The target is a phytocyanin domain-containing protein from lamiids.

Target sequence: MKMQNHQNLLIKFSLLLIIILHHESYAMQHLVGDSIWTIPPTNNFYTNWSSSQVFFPGDTLYFQFDPEFYNVMQVSRREYGYCTSNQAYKVFNDGPLNITLIESGVFYYMCNILNYCELGQKFSVTVLQNSSNNYVPPPSTSS

Starting nanobody, numbered sequentially along its chain: EVQLVESGGGLVQAGGSLRLSCVASGIIIRNHVMAWYRQPPGNERDWVATIRGEKADYADSVKGRFTVSRDNAKNTLYLQMNSLEPEDTATYYCWDALNRIWGQGTLVTVSS

Predicted structure:
């Protein structure tokens, strides 16, 4: 009886520690622009938002919008620069929308309606490698 | 000169109503994406509502209480605000998304 209560307490304690450790490694959901996906107030609004975030594989981008107003295109770096989407990698004409970031790299998103992209409805995401996948040399004094 | 001029703000008791107007001059706002934003004291501007054509969209905090509309003949955007709450206290700004032009704002104060 005392042994079984001790085992149950250890199991609960171990499950709590696992939950705590897993919580720290959980994928993040990023609300794009911290508000609705829209024509922004300034050209650099979404660029500033993206630069204030840290992205890892497994995270999601959440686009909050009514699809009668906007859409989302994943495009090449070139098309991002010119605000074109003729050869978009992915087209999302429905919303609200979650996009899972699968791999590290730089990815480009825009709205292709009228001139909204030129008005700043676009951004890039730099997705970092997970710390477990990055080699970081042990701290050493070069010796 | 291109201007957006808001009016209709003021002091109102909680549960009351106000109608804000935004008169555009120097541009024609028909079919523009237009929006209302508000800036509570000491805070950032928050999105309230957007209109494009006849379609409107609203922030969750104002859905069912606020209605955005446009009178193209008067070149005017409206915000009807019903069931006002003290947290609706803010300076309200009209915005033309396509020209990136802000109005000067109109203060709405909701007292309990």
């Amino acid at each position: 009886m005392k042994m079984q209560n001790h085992q149950n307490l250890l199991i609960k304690f171990s499950l709590l520690l696992i939950i705590i450790l897993h919580h720290e490694s959980y994928a993040m959901q990023h609300l794009v622009g911290d508000s609705i996906w829209t024509i922004p107030p300034t050209n650099n609004f979404y660029t500033n938002w993206s630069s204030s975030q840290v992205f890892f594989p497994g995270d999601t981008l959440y686009f909050q919008f009514d699809p009668e107003f906007y859409n989302v295109m994943q495009v090449s770096r070139r098309e991002y620069g010119y605000c074109t989407s003729n050869q978009a990698y992915k087209v999302f004409n429905d919303g609200p929308l979650n996009i899972t970031l699968i791999e590290s790299g730089v990815f480009y998103y825009m709205c292709n309606i009228l001139n909204y992209c030129e008005l700043g409805q676009k951004f890039s995401v730099t997705v970092l490698q997970n710390s477990s996948n990055n080699y970081v040399p042990p701290p050493s004094t070069s010796s | 000169e291109v201007q957006l001029v808001e009016s209709g703000g003021g002091l109102v008791q909680a549960g009351g109503s106000l109608r804000l107007s935004c008169v555009a001059s120097g541009i024609i706002i028909r079919n523009h994406v237009m929006a209302w934003y508000r800036q509570p004291p000491g805070n950032e501007r928050d999105w309230v509502a957007t209109i494009r054509g006849e379609k409107a969209d609203y922030a969750d905090s104002v859905k069912g209480r606020f209605t955005v509309s446009r009178d193209n003949a008067k070149n005017t955007l409206y915000l009807q605000m019903n069931s006002l709450e003290p947290e609706d206290t803010a300076t309200y700004y009209c915005w033309d998304a396509l020209n990136r032009i802000w109005g000067q704002g109109t203060l709405v104060t909701v007292s309990s």

All structures and binding effects described here are computed predictions, and none has been measured.

## Step 1: W95I

The binder's W95, in CDR3, rests against target I39, P40 and P41. Does W95I sacrifice predicted binding strength?

Result: Yes, a great deal, and the starting design remains the reference, meaning the best design so far. The variant cannot be placed reliably on the target. A broad aromatic ring stacks well on prolines, and isoleucine probably cannot cover the same surface.

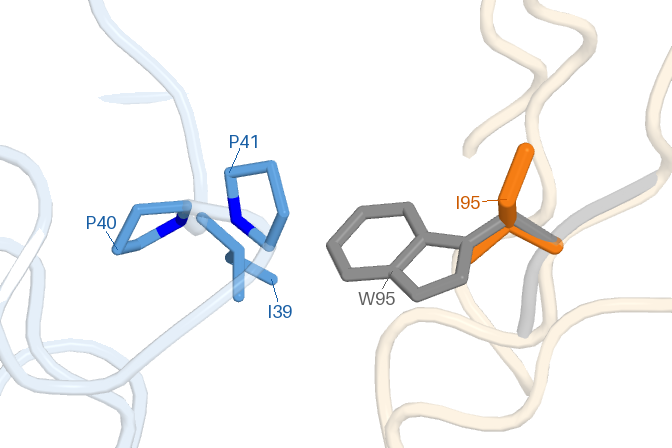
W95I laid onto the reference pose beside target I39, P40 and P41, with the old side chain gray, the new one orange and target residues blue. Each close-up shows one of several predicted models, with close polar atoms joined by dashes; the text counts only contacts that most of the models share.

## Step 2: T50I+D57T+N99G

In the binder, T50 and D57 of CDR2 both touch target F69, while N99 of CDR3 has no stable contact. True or false: the T50I+D57T+N99G variant is predicted to bind less tightly than the reference.

Result: True, predicted binding is far weaker, and the edits are dropped. No dependable pose emerges, so the contacts cannot show which edit is responsible.

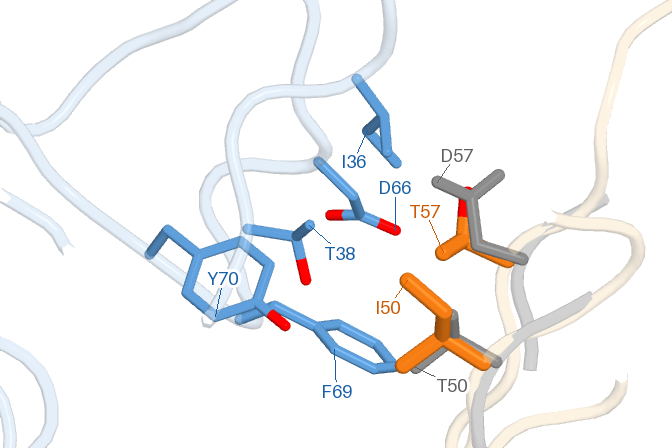
T50I and D57T with target I36, T38, D66, F69 and Y70.

## Step 3: R52F+K55M

In CDR2, the binder's R52 lies against target F69 and hydrogen-bonds to Y116 and the backbone of E68 and F69. Binder K55 touches target E68 and F69, forming a salt bridge with the glutamate. If I order R52F+K55M, should I expect better or worse binding than the reference?

Result: Worse; predicted binding drops sharply, and the reference stands. The variant's placement is uncertain. Neither new side chain can donate a hydrogen bond or pair with a charge, which may explain the loss, though their effects cannot be separated.

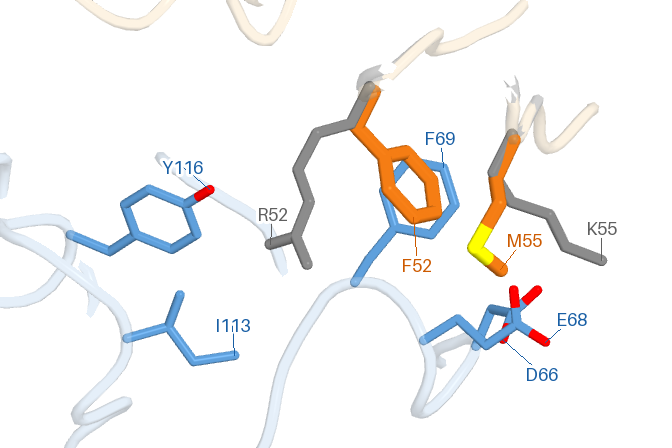
R52F+K55M laid onto the reference pose, with target D66, E68, F69, I113 and Y116.

## Step 4: D57T+L98N

Binder D57 contacts target F69, and binder L98, in CDR3, only grazes target I39, Y116 and L119. Tell me whether D57T+L98N gains or loses predicted affinity.

Result: It loses predicted affinity and is set aside. Without a reliable model of the complex, the loss cannot be traced to a contact or to either edit.

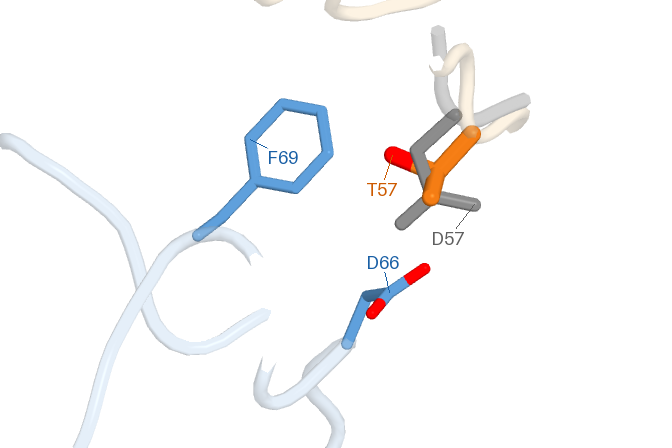
D57T beside target D66 and F69.

## Step 5: V33L+E54D+D57T

The binder's V33, in CDR1, touches target I39. In its CDR2, E54 makes no lasting contact and D57 meets target F69. Would V33L+E54D+D57T be expected to bind better or worse than the reference?

Result: Better, by prediction, and it becomes the new reference. Binder L33 keeps target I39 and also reaches Y70 and Y116. Binder T57 still meets target F69, and D54 finds no steady partner. Leucine's longer reach toward two aromatic rings is a plausible source of the gain, but this step does not isolate it.

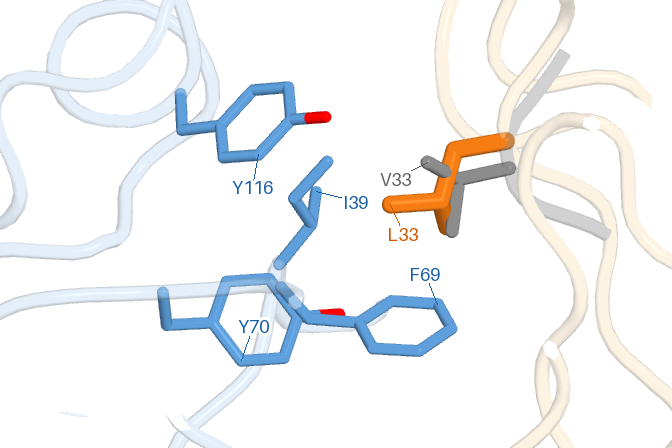
V33L among target I39, F69, Y70 and Y116.

## Step 6: A56I

The binder's A56, in CDR2, makes only glancing contact with target D66 and F69. Does A56I sacrifice predicted binding strength?

Result: Yes, the predicted loss is large, so alanine stays. The variant has no well-defined bound position. A bulky, branched side chain may crowd the loop or change how it meets target F69.

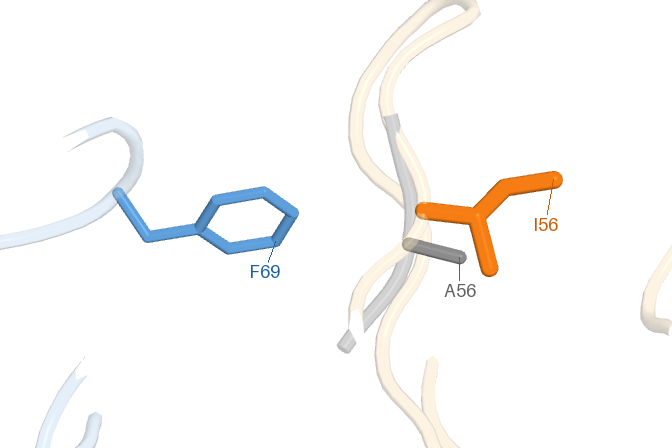
A56I next to target F69.

## Step 7: K55H

In the current reference, binder K55 lies against target E68 and F69. True or false: the K55H variant is predicted to bind less tightly than the reference.

Result: False; predicted binding is roughly equal, and the reference keeps lysine. Histidine retains both contacts and adds a hydrogen bond to target D66. That bond brings no clear benefit, perhaps because it only replaces bonds to water.

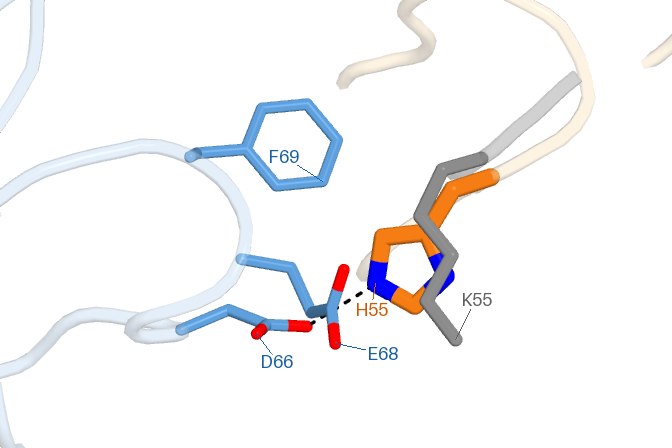
K55H with target D66, E68 and F69.

## Step 8: T50I

Binder T50 sits against target F69. Before I order T50I, is it predicted to bind better or worse than the reference?

Result: Better; predicted binding improves greatly, and T50I is carried forward. Isoleucine touches both target I36 and F69, and trading a hydroxyl for more hydrocarbon likely suits this nonpolar pair. Elsewhere, binder D46 gains a hydrogen bond to target S35, and binder W95 picks up target I39 and P40 again.

Both T50I and D57T are now in the reference, so the loss in step 2 may reflect N99G or the different surrounding sequence.

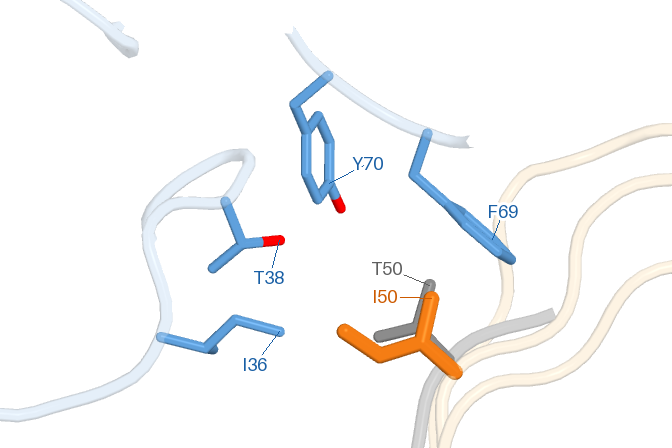
T50I with target I36, T38, F69 and Y70.

## Step 9: L33F

The binder's L33 now nestles against target Y70 and Y116. Tell me whether L33F gains or loses predicted affinity.

Result: It loses predicted affinity by a wide margin, and leucine stays. Phenylalanine touches target I39 and Y70 but gives up Y116. Its rigid, flat ring probably fits beside the two tyrosines less well than leucine's branched tip.

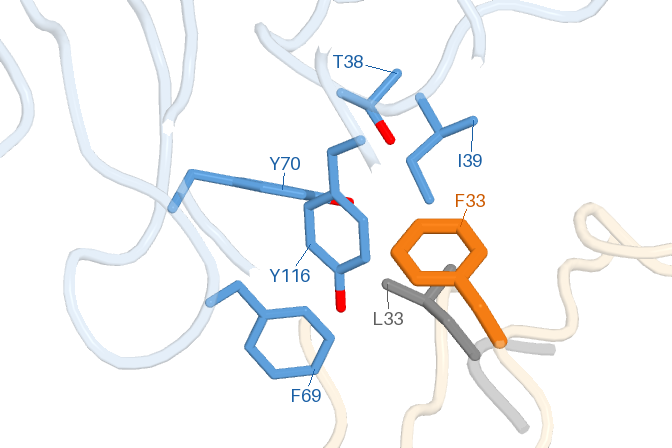
L33F among target T38, I39, F69, Y70 and Y116.

## Step 10: T57H

Binder T57 leans on target F69. Would T57H be expected to bind better or worse than the reference?

Result: Worse than the reference in the prediction, so threonine is kept. Histidine holds on to target F69 and adds D66, which means lost contacts do not explain the decline.

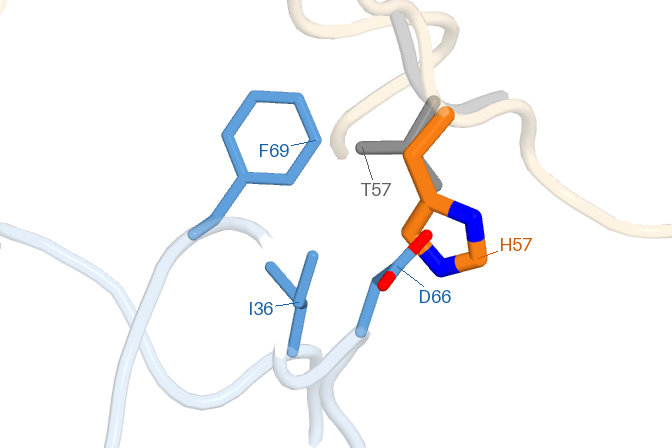
T57H with target I36, D66 and F69.

## Step 11: W95I

In this reference, as at the start, binder W95 covers target I39, P40 and P41. Does W95I sacrifice predicted binding strength now that the binder carries L33 and I50?

Result: Yes, predicted strength again falls steeply, and tryptophan is retained. The variant finds no convincing pose. The gains elsewhere apparently cannot make up for removing the ring from the target's prolines.

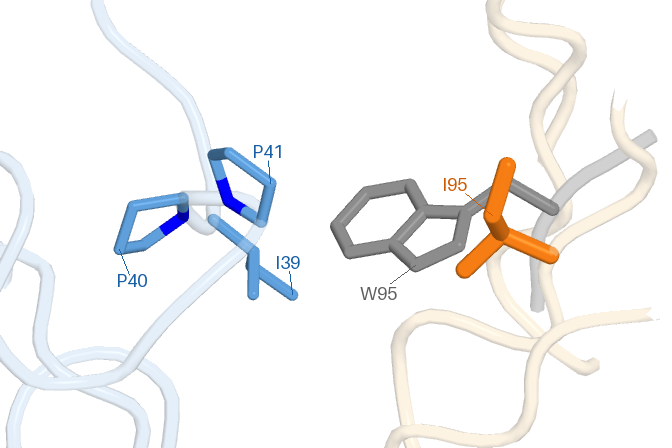
W95I beside target I39, P40 and P41.

## Step 12: N31D+L98N

The binder's N31, in CDR1, has no consistent target contact, and its L98 brushes target I39, N115, Y116 and L119. True or false: the N31D+L98N variant is predicted to bind less tightly than the reference.

Result: False; it is predicted to bind more tightly and becomes the reference. Binder D31 still has no steady partner, N98 just skims target L119, and binder W95 loses its contacts with target I39 and P40. These changes do not account for the gain. L98N was also part of the losing pair in step 4, and neither edit can be credited alone.

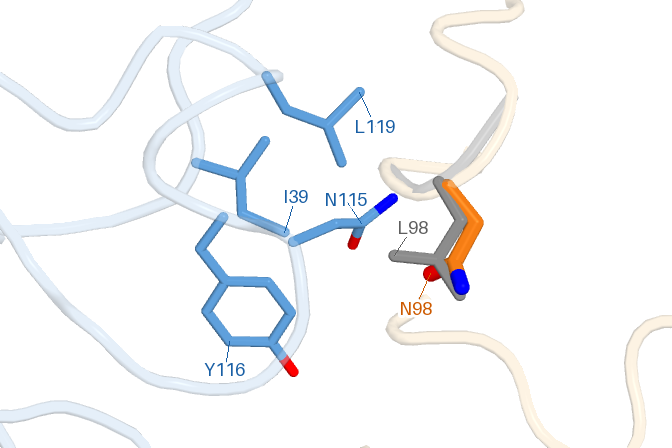
L98N with target I39, N115, Y116 and L119.

## Step 13: I51V+R52Y+R100W

In CDR2, binder I51 scarcely reaches target F69, while binder R52 rests on that ring and hydrogen-bonds to target Y116 and the E68 and F69 backbone. In CDR3, binder R100 lies against target L119 and hydrogen-bonds to its backbone and to N43. If I order I51V+R52Y+R100W, should I expect better or worse binding than the reference?

Result: Worse; predicted binding drops heavily, and none of the edits is kept. No trustworthy pose is found. Aromatic rings probably cannot reproduce the arginines' flexible reach and multiple hydrogen bonds, though the loss cannot be assigned to one edit.

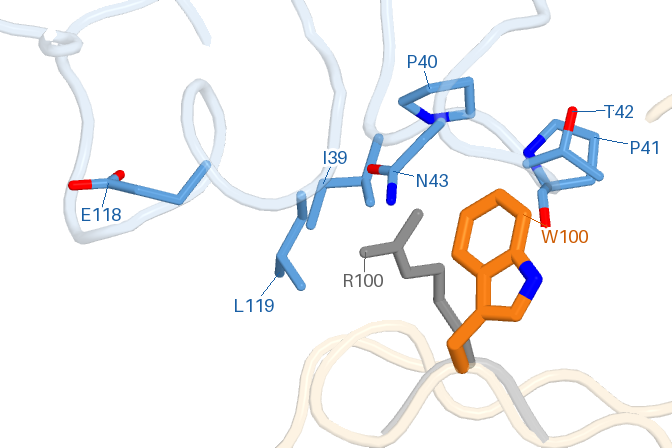
R100W laid onto the reference pose, with target I39 through N43, E118 and L119.

## Step 14: I50V+A97F

Binder I50 spans target I36 and F69, and binder A97, in CDR3, touches target I39. Tell me whether I50V+A97F gains or loses predicted affinity.

Result: It loses a great deal of predicted affinity, leaving the reference unchanged. Valine keeps target F69 but no longer reaches I36. Phenylalanine contacts target T38 and I39, and binder L33 gains target F69. The shorter side chain at 50, crowding at 97, or both could be responsible.

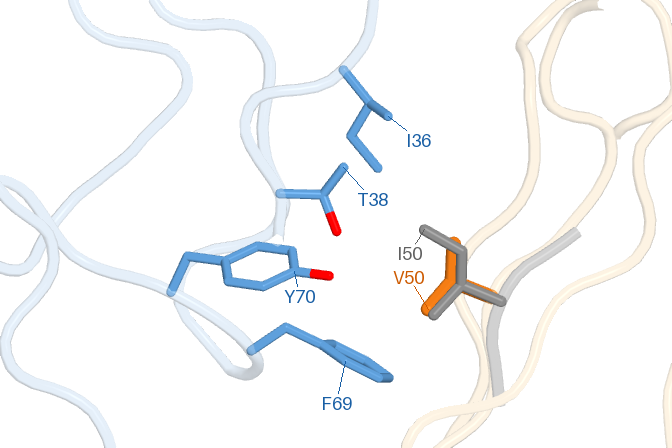
I50V with target I36, T38, F69 and Y70.

## Step 15: A97I+N98T

Binder A97 meets target I39, while its neighbor N98 lightly touches target L119. Would A97I+N98T be expected to bind better or worse than the reference?

Result: Worse, by prediction, and the pair is discarded. Both positions keep their partners, while binder L33 adds target F69 and binder W95 adds target P40. The contacts offer no clear explanation. Both variants that enlarge binder A97 fare worse, hinting at limited room, but each carries a second edit.

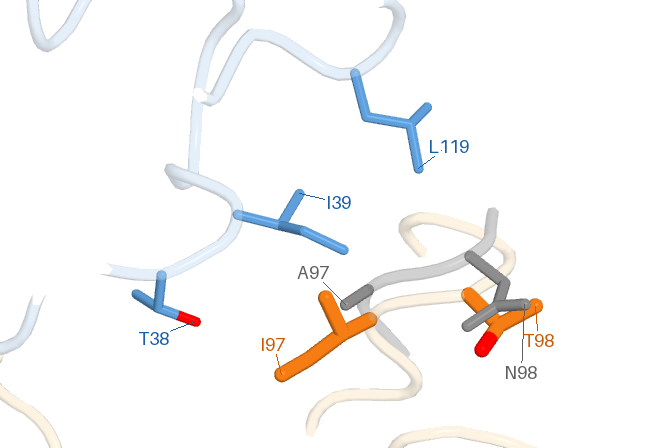
A97I+N98T with target T38, I39 and L119.

## Step 16: W95M

Binder W95 now rests on target P41 alone. Does W95M sacrifice predicted binding strength?

Result: Yes, the predicted cost is large, and W95 remains. Methionine makes no sustained contact with the target. Together with the isoleucine results, this suggests that the position needs the ring's breadth as well as its hydrophobicity.

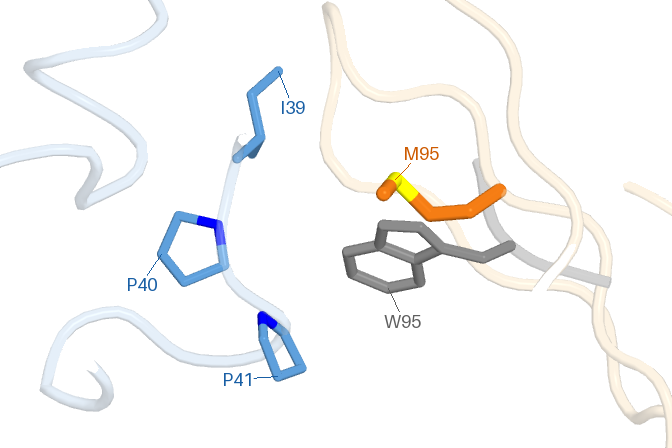
W95M beside target I39, P40 and P41.

## Step 17: L33M

Binder L33 contacts target Y70 and Y116. True or false: the L33M variant is predicted to bind less tightly than the reference.

Result: True, predicted binding is much weaker, and the edit is dropped. Methionine keeps target Y116 but trades Y70 for F69. Like phenylalanine, it engages only one of the tyrosines, which suggests that meeting both matters.

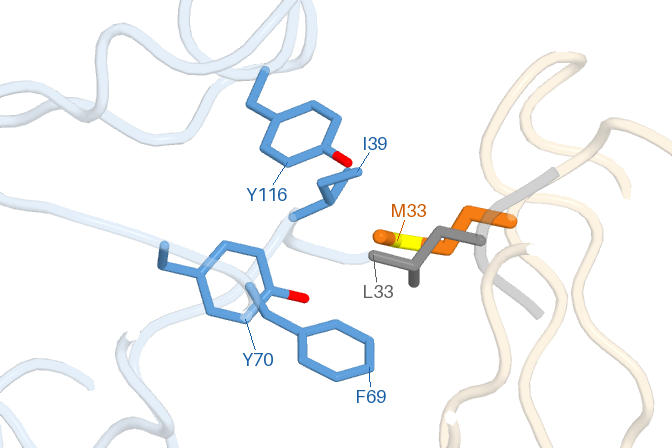
L33M among target I39, F69, Y70 and Y116.

## Step 18: L33V

L33V restores the binder's original valine in place of the leucine that touches target Y70 and Y116. Before I order it, is it predicted to bind better or worse than the reference?

Result: Worse; predicted binding falls sharply, and leucine is kept. The variant cannot be positioned with confidence. Valine is probably too short to reach the tyrosines, and this single reversal supports a role for V33L in the gain at step 5.

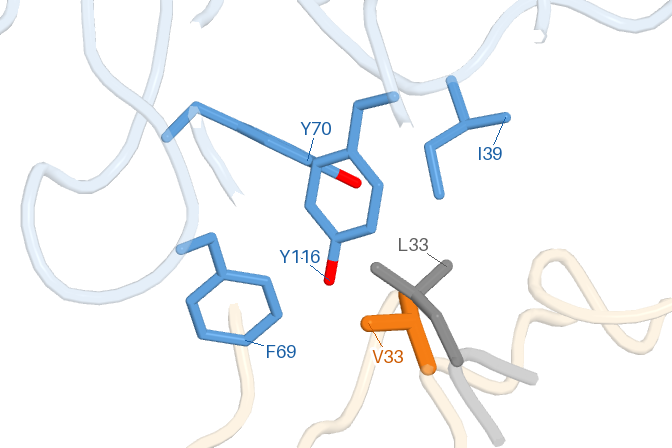
L33V among target I39, F69, Y70 and Y116.

## Which design is best overall?

The reference from step 12 carries N31D+V33L+T50I+E54D+D57T+L98N. It is predicted to bind far better than the starting nanobody, and its interface is modelled with confidence.

Final sequence: EVQLVESGGGLVQAGGSLRLSCVASGIIIRDHLMAWYRQPPGNERDWVAIIRGDKATYADSVKGRFTVSRDNAKNTLYLQMNSLEPEDTATYYCWDANNRIWGQGTLVTVSS

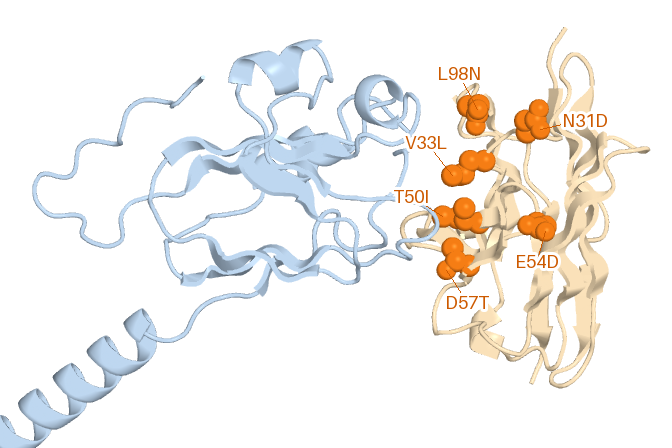
The whole final complex, with the target pale blue, the binder pale orange and side chains that differ from the start as orange spheres.

## What does this target want from a binder?

The predictions favor closely fitted nonpolar side chains against a site made mostly of loops. Leucine at binder position 33 meets target Y70 and Y116, and valine, methionine and phenylalanine all do much worse. Isoleucine at binder position 50 bridges target I36 and F69 and gives the clearest gain from a single edit. Tryptophan at binder position 95 covers target P41, where neither isoleucine nor methionine can replace it.

Around these, the predictions favor keeping the polar contacts. Binder R52 bonds to target Y116 and the E68 and F69 backbone, and binder R100 to target N43 and the L119 backbone. Aromatic replacements for these arginines fare badly, though they appear only alongside other edits. The binder's framework residues D46 and W47, never edited, both bond to target S35, and the tryptophan also touches target I36.

Binder position 55 accepts lysine or histidine, while 57 prefers threonine to histidine. The predictions argue against added bulk at binder A56 and, less certainly, A97. They also argue against choosing an edit just because it adds contacts, since several variants here do so with no gain in predicted binding.